Nanobody mutations against a plant ACB domain protein

A tyrosine on a lysine-flanked helix sits at the heart of this site, with a second tyrosine one turn along and acidic residues toward the edges. The target is an ACB (acyl-CoA-binding) domain-containing protein from flowering plants (Mesangiospermae), and the binder is a 113-residue nanobody. All structures and binding effects described here are computed, and none is measured.

Target sequence: MGLKEEFEEHAEKAKTLPENTSNENKLILYGLYKQATVGPVNTARPGMFNMKDRAKWDAWKAVEGKSKDEAMSDYITKVKQLLEEAAAN

Starting nanobody, numbered sequentially along the chain: QVQLQESGGGLVQPGGSLRLSCAASGTDLDLDFMGWYRQAPGKERELVASIFGEDRLKYAESVEGRFTISRDNVKNTLYLQMNSLKPEDTAMYYCRDDFFFSWGQGTQVTVSS

In silico complex, binder last:
């Protein structure tokens, strides 16, 4: 299985995470997903009126130094970690 | 917590069509990570159709070929076009942000003569 195929498999699995998964972890996955599929941030930081949009953008900005392949690998690792933690509880 | 609002439900005859809409009540709607779900009385909530990523569409087998999920990025609105409706499609329909797990309040679809 190639990296992109494994990434896509784990993107599907992430939909099954518990709904109480922390917002911090959801934002980490969001940032890595955007870096993996789009690359570095390509929009201006949202204004203060849109604090949720700013949190998403900041999560994406935080990983802008990663290559797309690194972001895919890190995304896969994070999804596996969260799924394992959910199964243990 | 709930930031999504569905509309477009109603009573329709078998074979009829409806188009559901979902919009944020605020400003935070990422249309590339959305899904439509439904719950009939006495049944569990089930996926109907989803977008996850730019071009990844999925449909439940029971609605494939009859329902179409789409989005309008200008209006920041998610749609579900429902054609050839059957009594079995009767349910409360919900949109969901599949990345942050936020749900709408639902819109009722009733298919009966």
């Amino acid at each position: 299985m190639g990296l992109k195929e494994e990434f896509e498999e784990h993107a599907e699995k992430a939909k099954t995470l518990p709904e109480n998964t922390s917002n911090e972890n959801k934002l980490i996955l969001y940032g890595l997903y955007k870096q993996a599929t789009v690359g570095p941030v390509n929009t201006a930081r949202p204004g203060m009126f849109n604090m949720k949009d700013r949190a998403k953008w900041d999560a994406w900005k935080a990983v802008e130094g990663k290559s797309k392949d690194e972001a895919m690998s890190d995304y896969i690792t994070k999804v596996k970690q969260l799924l394992e933690e959910a199964a243990a509880n | 917590q709930v930031q999504l609002q569905e509309s477009g439900g109603g009573l329709v005859q078998p074979g009829g069509s409806l188009r559901l809409s979902c919009a944020a009540s605020g400003t935070d709607l990422d249309l590339d990570f959305m899904g439509w779900y439904r719950q009939a009385p006495g049944k569990e909530r089930e996926l109907v159709a989803s977008i996850f990523g730019e071009d990844r569409l999925k449909y439940a087998e029971s609605v494939e070929g009859r329902f179409t999920i789409s989005r309008d990025n200008v209006k920041n609105t998610l749609y579900l076009q429902m054609n050839s409706l059957k009594p079995e499609d009767t349910a409360m329909y919900y949109c969901r942000d599949d990345f942050f797990f936020s749900w709408g309040q639902g819109t009722q679809v009733t298919v009966s003569s």

At the start, the nanobody's CDR3 lays Phe99 and Phe100 against that central tyrosine, the target's Tyr30, while Phe101 reaches the target loop at Leu17 to Glu19. In CDR2, Arg56 and Lys58 pair with the target's Glu8 and Glu12. In CDR1, Asp30 hydrogen-bonds to Tyr30, and Asp28 lies near the target's Asp53. Each variant is made from the best design so far and compared with it.

Tryptophan in place of Phe99, with tyrosine in place of Phe100, gives a large predicted loss. The original CDR3 rings cover the target's Lys26, Leu27, Leu29, Tyr30, Tyr33 and Lys56, whereas the variant has no reliable pose. Added bulk may crowd this patch, though either mutation could be responsible.

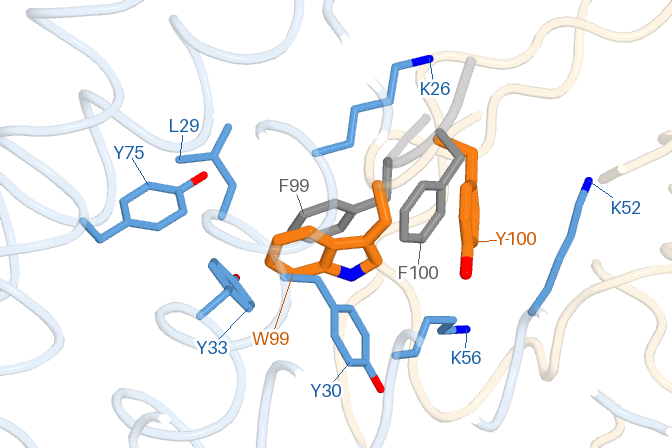
Tryptophan in place of Phe99 and tyrosine in place of Phe100 near the target's Lys26, Tyr30 and Tyr33, with old side chains gray, new ones orange and target residues blue. Here and below, any dashes link polar atoms that lie close in one sampled model; the text follows the consensus of the predictions, so the two can differ.

With glutamate in place of Asp28 and leucine in place of Phe101, predicted binding is essentially unchanged. Glu28 still holds a negative charge near the target's Asp53. Leu101 keeps the target's Leu17 and Lys26 but trades Pro18 and Glu19 for Lys15, and the binder's Arg96 loses its salt bridge to Glu19. The starting design stays.

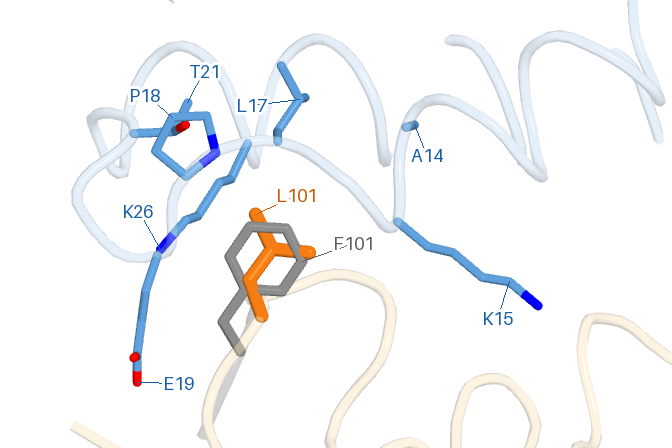
Leucine in place of Phe101, beside the target's Lys15, Leu17, Pro18, Glu19 and Lys26.

Lysine in place of Asp28, together with asparagine in place of Phe99, is computed to be strongly favorable. Lys28 only grazes the target's Asp53 and Lys56, but it removes a like-charge pairing. Asn99 keeps contact with the target's Tyr30 and gives up Leu29 and Tyr33. Elsewhere, the binder's Asp30 gains a salt bridge to Lys56, Asp32 a backbone hydrogen bond to Tyr33, and Phe52 contact with Phe7, although the Arg96 bridge to Glu19 goes. Less repulsion and less bulk may let the loops settle closer. Both mutations are carried forward.

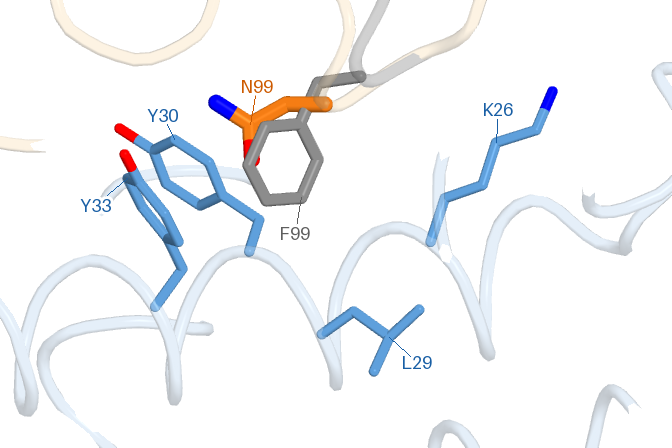
Asparagine in place of Phe99, beside the target's Leu29, Tyr30 and Tyr33.

Glutamate in place of Arg96 is predicted to be highly deleterious. This CDR3 arginine donates a hydrogen bond to the backbone of the target's Lys15, and without it no dependable pose emerges. Glutamate cannot act as that donor and may also be repelled by the target's nearby Glu19.

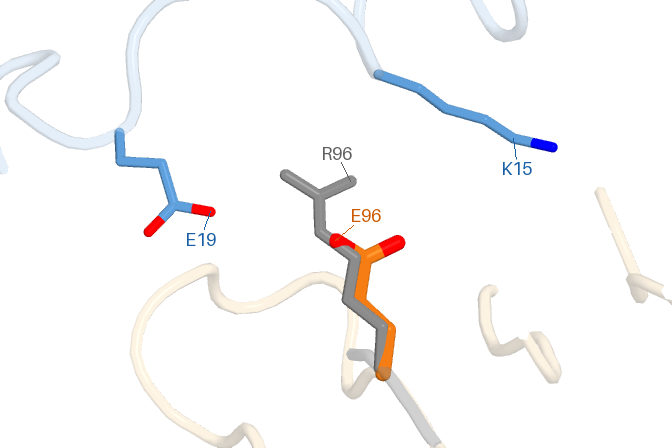
Glutamate in place of Arg96, overlaid on the earlier pose near the target's Lys15 and Glu19.

Alanine in place of Asp32, plus isoleucine in place of Asn99, sharply reduces predicted binding. Asp32 has a salt bridge to the target's Lys34 and a backbone hydrogen bond to Tyr33, while alanine makes no lasting contact. Ile99 touches the target's Lys56 as well as Tyr30, and the binder's Phe33 and Phe52 gain packing. However, Thr27 loses its bond to the target's Asp53, and Asp30 its bridge to Lys34. Extra packing apparently cannot replace the polar contacts of CDR1.

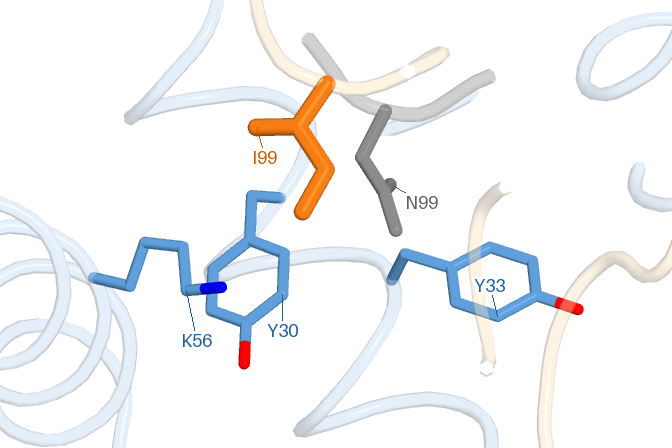
Isoleucine in place of Asn99, beside the target's Tyr30, Tyr33 and Lys56.

Arginine in place of Gly26, with aspartate in place of Thr27, is computed to be unfavorable. Position 26 has no steady hold on the target either way. Thr27 hydrogen-bonds to the target's Asp53, where aspartate instead sets like charges side by side, and the binder's Asp30 loses its bridge to Lys56. The repulsion is a plausible cause.

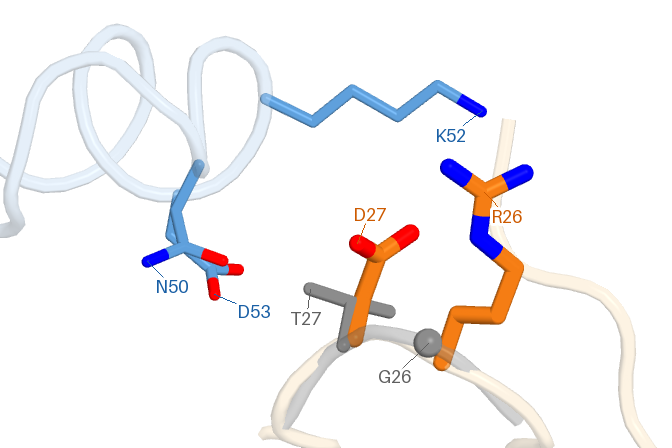
Arginine in place of Gly26 and aspartate in place of Thr27, near the target's Asn50, Lys52 and Asp53.

Asparagine in place of both Arg56 and Asp98 brings a large predicted loss. Arg56 pairs with the target's Glu8, and Asp98, in CDR3, rests against its Lys15. With both charges gone the complex cannot be placed with confidence, and the two effects cannot be separated.

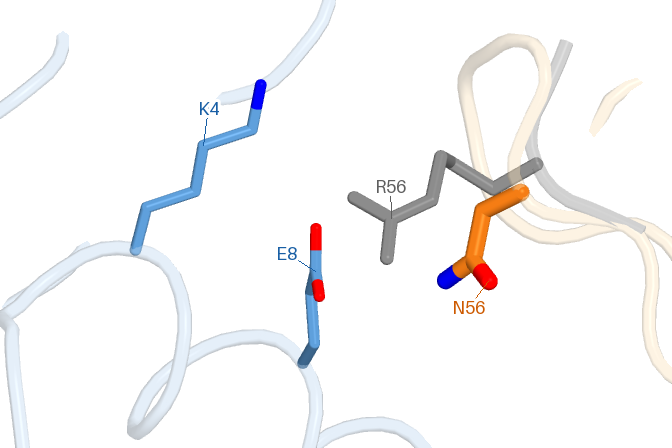
Asparagine in place of Arg56, overlaid on the earlier pose near the target's Lys4 and Glu8.

Tyrosine in place of Phe52 is computed to be very unfavorable. The CDR2 phenylalanine nestles among the target's Phe7, Glu8, Ala11 and Tyr33, but the variant finds no convincing pose. Since only a hydroxyl is added, the spot probably lacks room or a bonding partner for it.

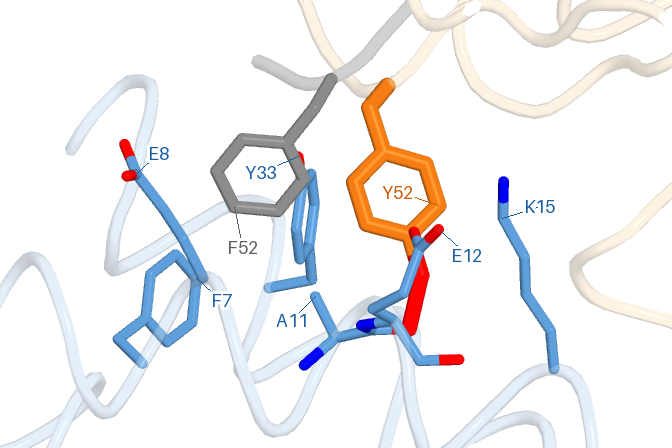
Tyrosine in place of Phe52, among the target's Phe7, Glu8, Ala11 and Tyr33.

With leucine in place of Phe101 as the only mutation, predicted binding is improved. The ring touches the target's Leu17 and Lys26, and leucine adds Lys15 and Glu19, suggesting that a branched chain fits this loop more closely. Its earlier neutral showing came alongside Glu28 and in a different background. Leu101 is kept.

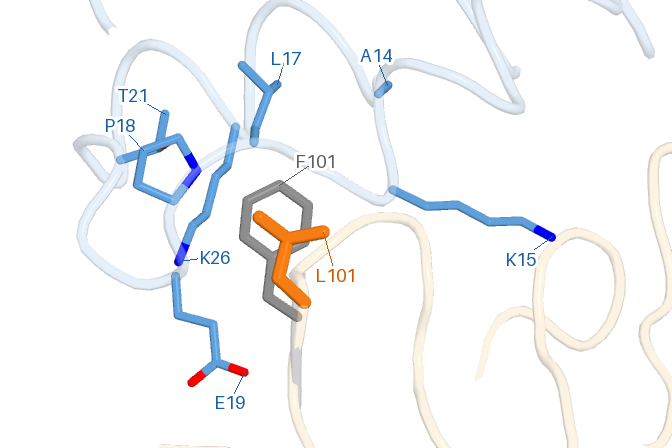
Leucine in place of Phe101, among the target's Lys15, Leu17, Glu19 and Lys26.

Tyrosine in place of Asp98 is predicted to be strongly deleterious. In the best design so far, the aspartate both touches the target's Lys15 and forms a salt bridge with it. The variant has no reliable pose, which suggests that a large neutral ring is a poor substitute for a small acid here.

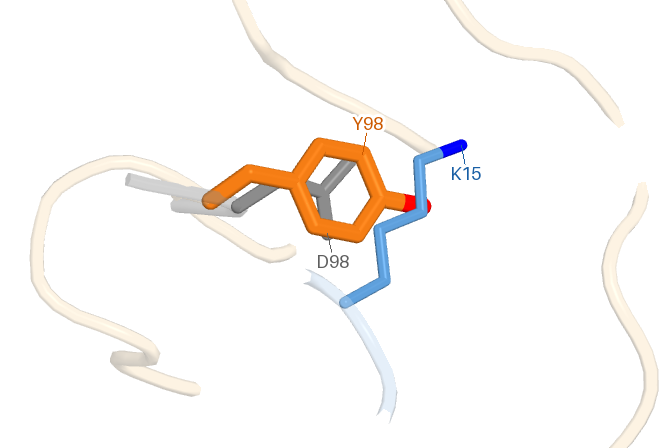
Tyrosine in place of Asp98, overlaid on the earlier pose beside the target's Lys15.

Methionine in place of Phe33, with alanine in place of Ser50, gives a large predicted loss. Met33, in CDR1, meets the same target residues as the ring: Ala11, Lys15 and Tyr33. Position 50, in CDR2, only brushes Lys15 in either form. The contacts do not explain this result.

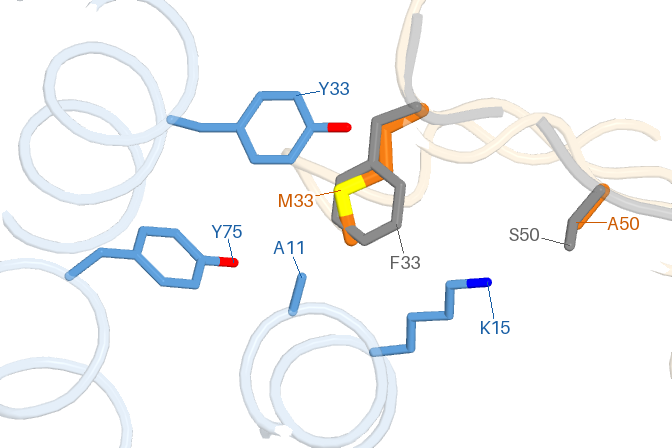
Methionine in place of Phe33 and alanine in place of Ser50, near the target's Ala11, Lys15 and Tyr33.

Phenylalanine in place of Asn99, a return to the starting residue, greatly reduces predicted binding. The ring regains the target's Leu29 and Tyr33, and the binder's Phe52 picks up Lys15. Yet Lys28 loses a backbone hydrogen bond to the target's Lys56, and Asp30 loses its packing on Tyr30 and its bridge to Lys34. This single mutation shows that Asn99 matters in its own right, perhaps because it leaves room for CDR1.

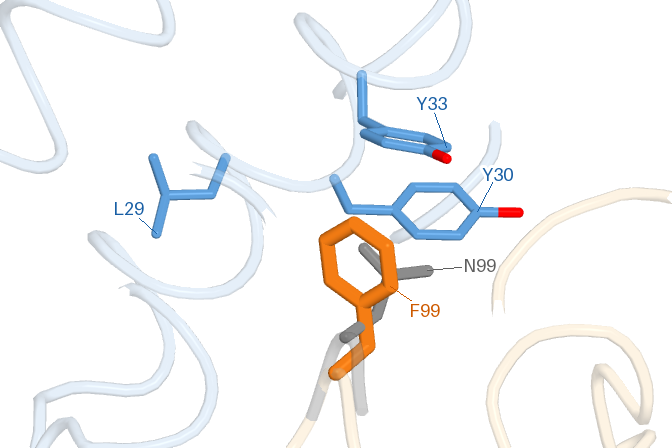
Phenylalanine in place of Asn99, against the target's Leu29, Tyr30 and Tyr33.

Tyrosine in place of both Asp98 and Asn99 is computed to be highly unfavorable. These residues normally engage the target's Lys15 and Tyr30, and the variant yields no trustworthy pose. Tyr98 alone already does this, so little is learned about Tyr99.

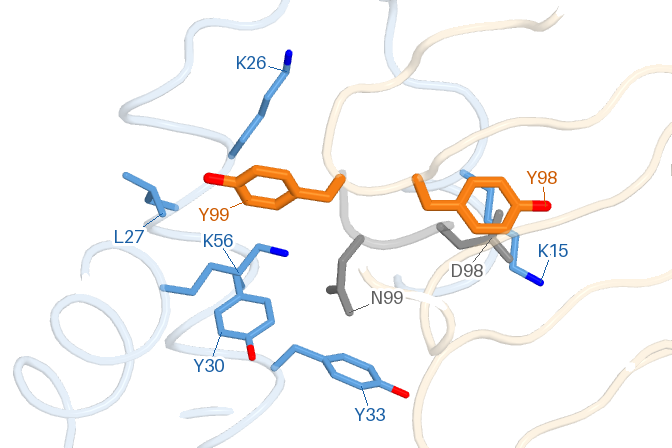
Tyrosine in place of Asp98 and Asn99, near the target's Lys15, Tyr30 and Tyr33.

Arginine in place of Thr27 brings a steep predicted loss. Threonine hydrogen-bonds to the target's Asp53, and although arginine could in principle pair with that acid, no dependable pose is found. It may be too long, or be repelled by the target's Lys52 and Lys56.

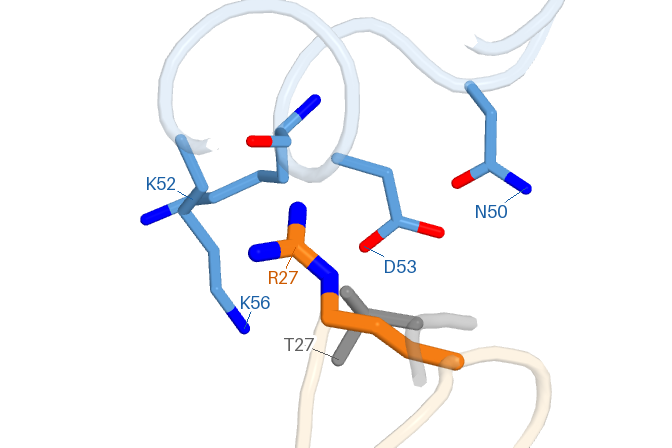
Arginine in place of Thr27, overlaid on the earlier pose near the target's Lys52, Asp53 and Lys56.

Serine in place of Gly26, with tyrosine in place of Arg56, is predicted to be very deleterious. Gly26 just reaches the target's Asn50, and Arg56 bridges to Glu8. The variant's placement is uncertain, and either lost glycine flexibility or the new ring could be to blame.

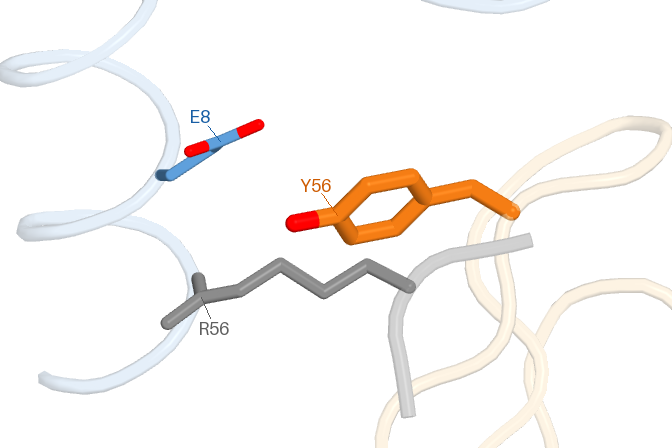
Tyrosine in place of Arg56, beside the target's Glu8.

Leucine in place of Phe52, with glutamine in place of Arg56, gives a predicted gain. Leu52 keeps the target's Glu8 and Ala11, exchanging Phe7 and Tyr33 for Glu12. Gln56 lies against Glu8 without a salt bridge, so that bridge is dispensable in this pairing. The smaller side chains may suit the helix surface, though neither can be credited alone. Both are carried forward.

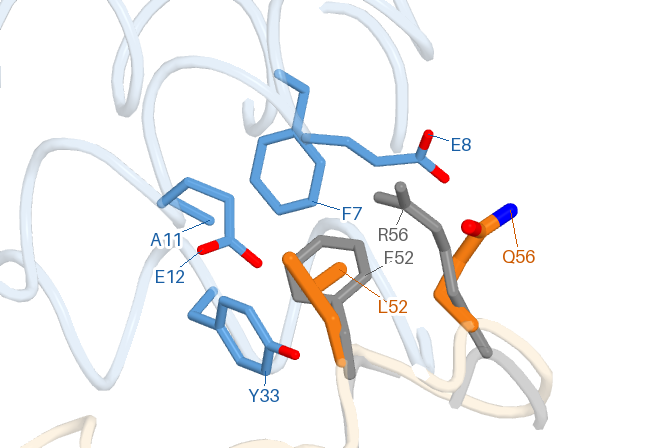
Leucine in place of Phe52 and glutamine in place of Arg56, along the target's Glu8, Ala11 and Glu12.

Phenylalanine in place of Leu101 is computed to be unfavorable. The ring gains the target's Pro18 but loses Lys15 and Glu19. Backbone hydrogen bonds from the binder's Lys28 to Asp53 and from Phe100 to Lys26 also disappear, again suggesting that leucine seats better. Leu101 stays.

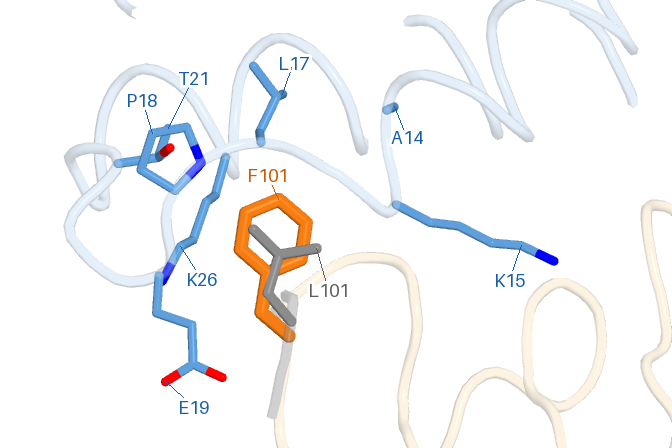
Phenylalanine in place of Leu101, near the target's Lys15, Leu17, Pro18, Glu19 and Lys26.

The best design overall carries Lys28, Leu52, Gln56, Asn99 and Leu101. Its interface is confidently modelled, and its predicted binding is greatly improved over the start.

Final sequence: QVQLQESGGGLVQPGGSLRLSCAASGTKLDLDFMGWYRQAPGKERELVASILGEDQLKYAESVEGRFTISRDNVKNTLYLQMNSLKPEDTAMYYCRDDNFLSWGQGTQVTVSS

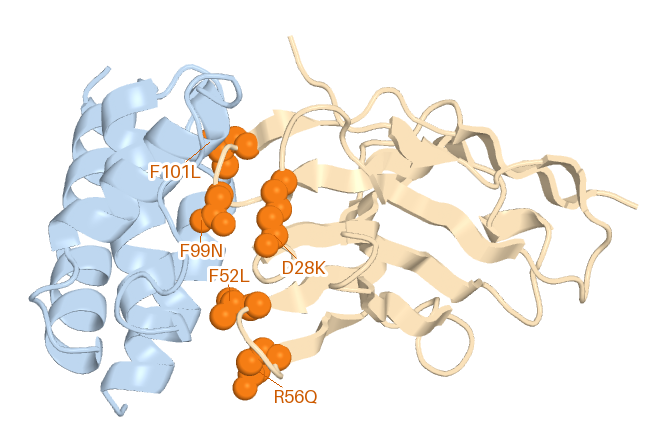
The final complex, with the target pale blue, the nanobody pale orange and side chains that differ from the start as orange spheres.

The predictions favor a polar CDR1. Thr27 bonds to the target's Asp53, Lys28 contributes backbone bonds, and Asp30 and Asp32 supply acids for the target's Lys34 and Lys56. In CDR3, they favor Arg96 and Asp98 at the target's Lys15, a small polar Asn99 beside Tyr30, and a branched Leu101 against the Leu17 loop. The retained rings, Phe33 and Phe100, cover the target's Tyr33 and Tyr30 respectively. In CDR2, Leu52 with Gln56 suits the helix bearing Glu8, while Lys58 pairs with Glu12.

The predictions argue against acids facing the target's Asp53, arginine at binder position 27, glutamate at 96, tyrosine at 52 or 98, and phenylalanine at 99 or 101. Above all, they disfavor added packing that comes at the expense of CDR1's hydrogen bonds and salt bridges.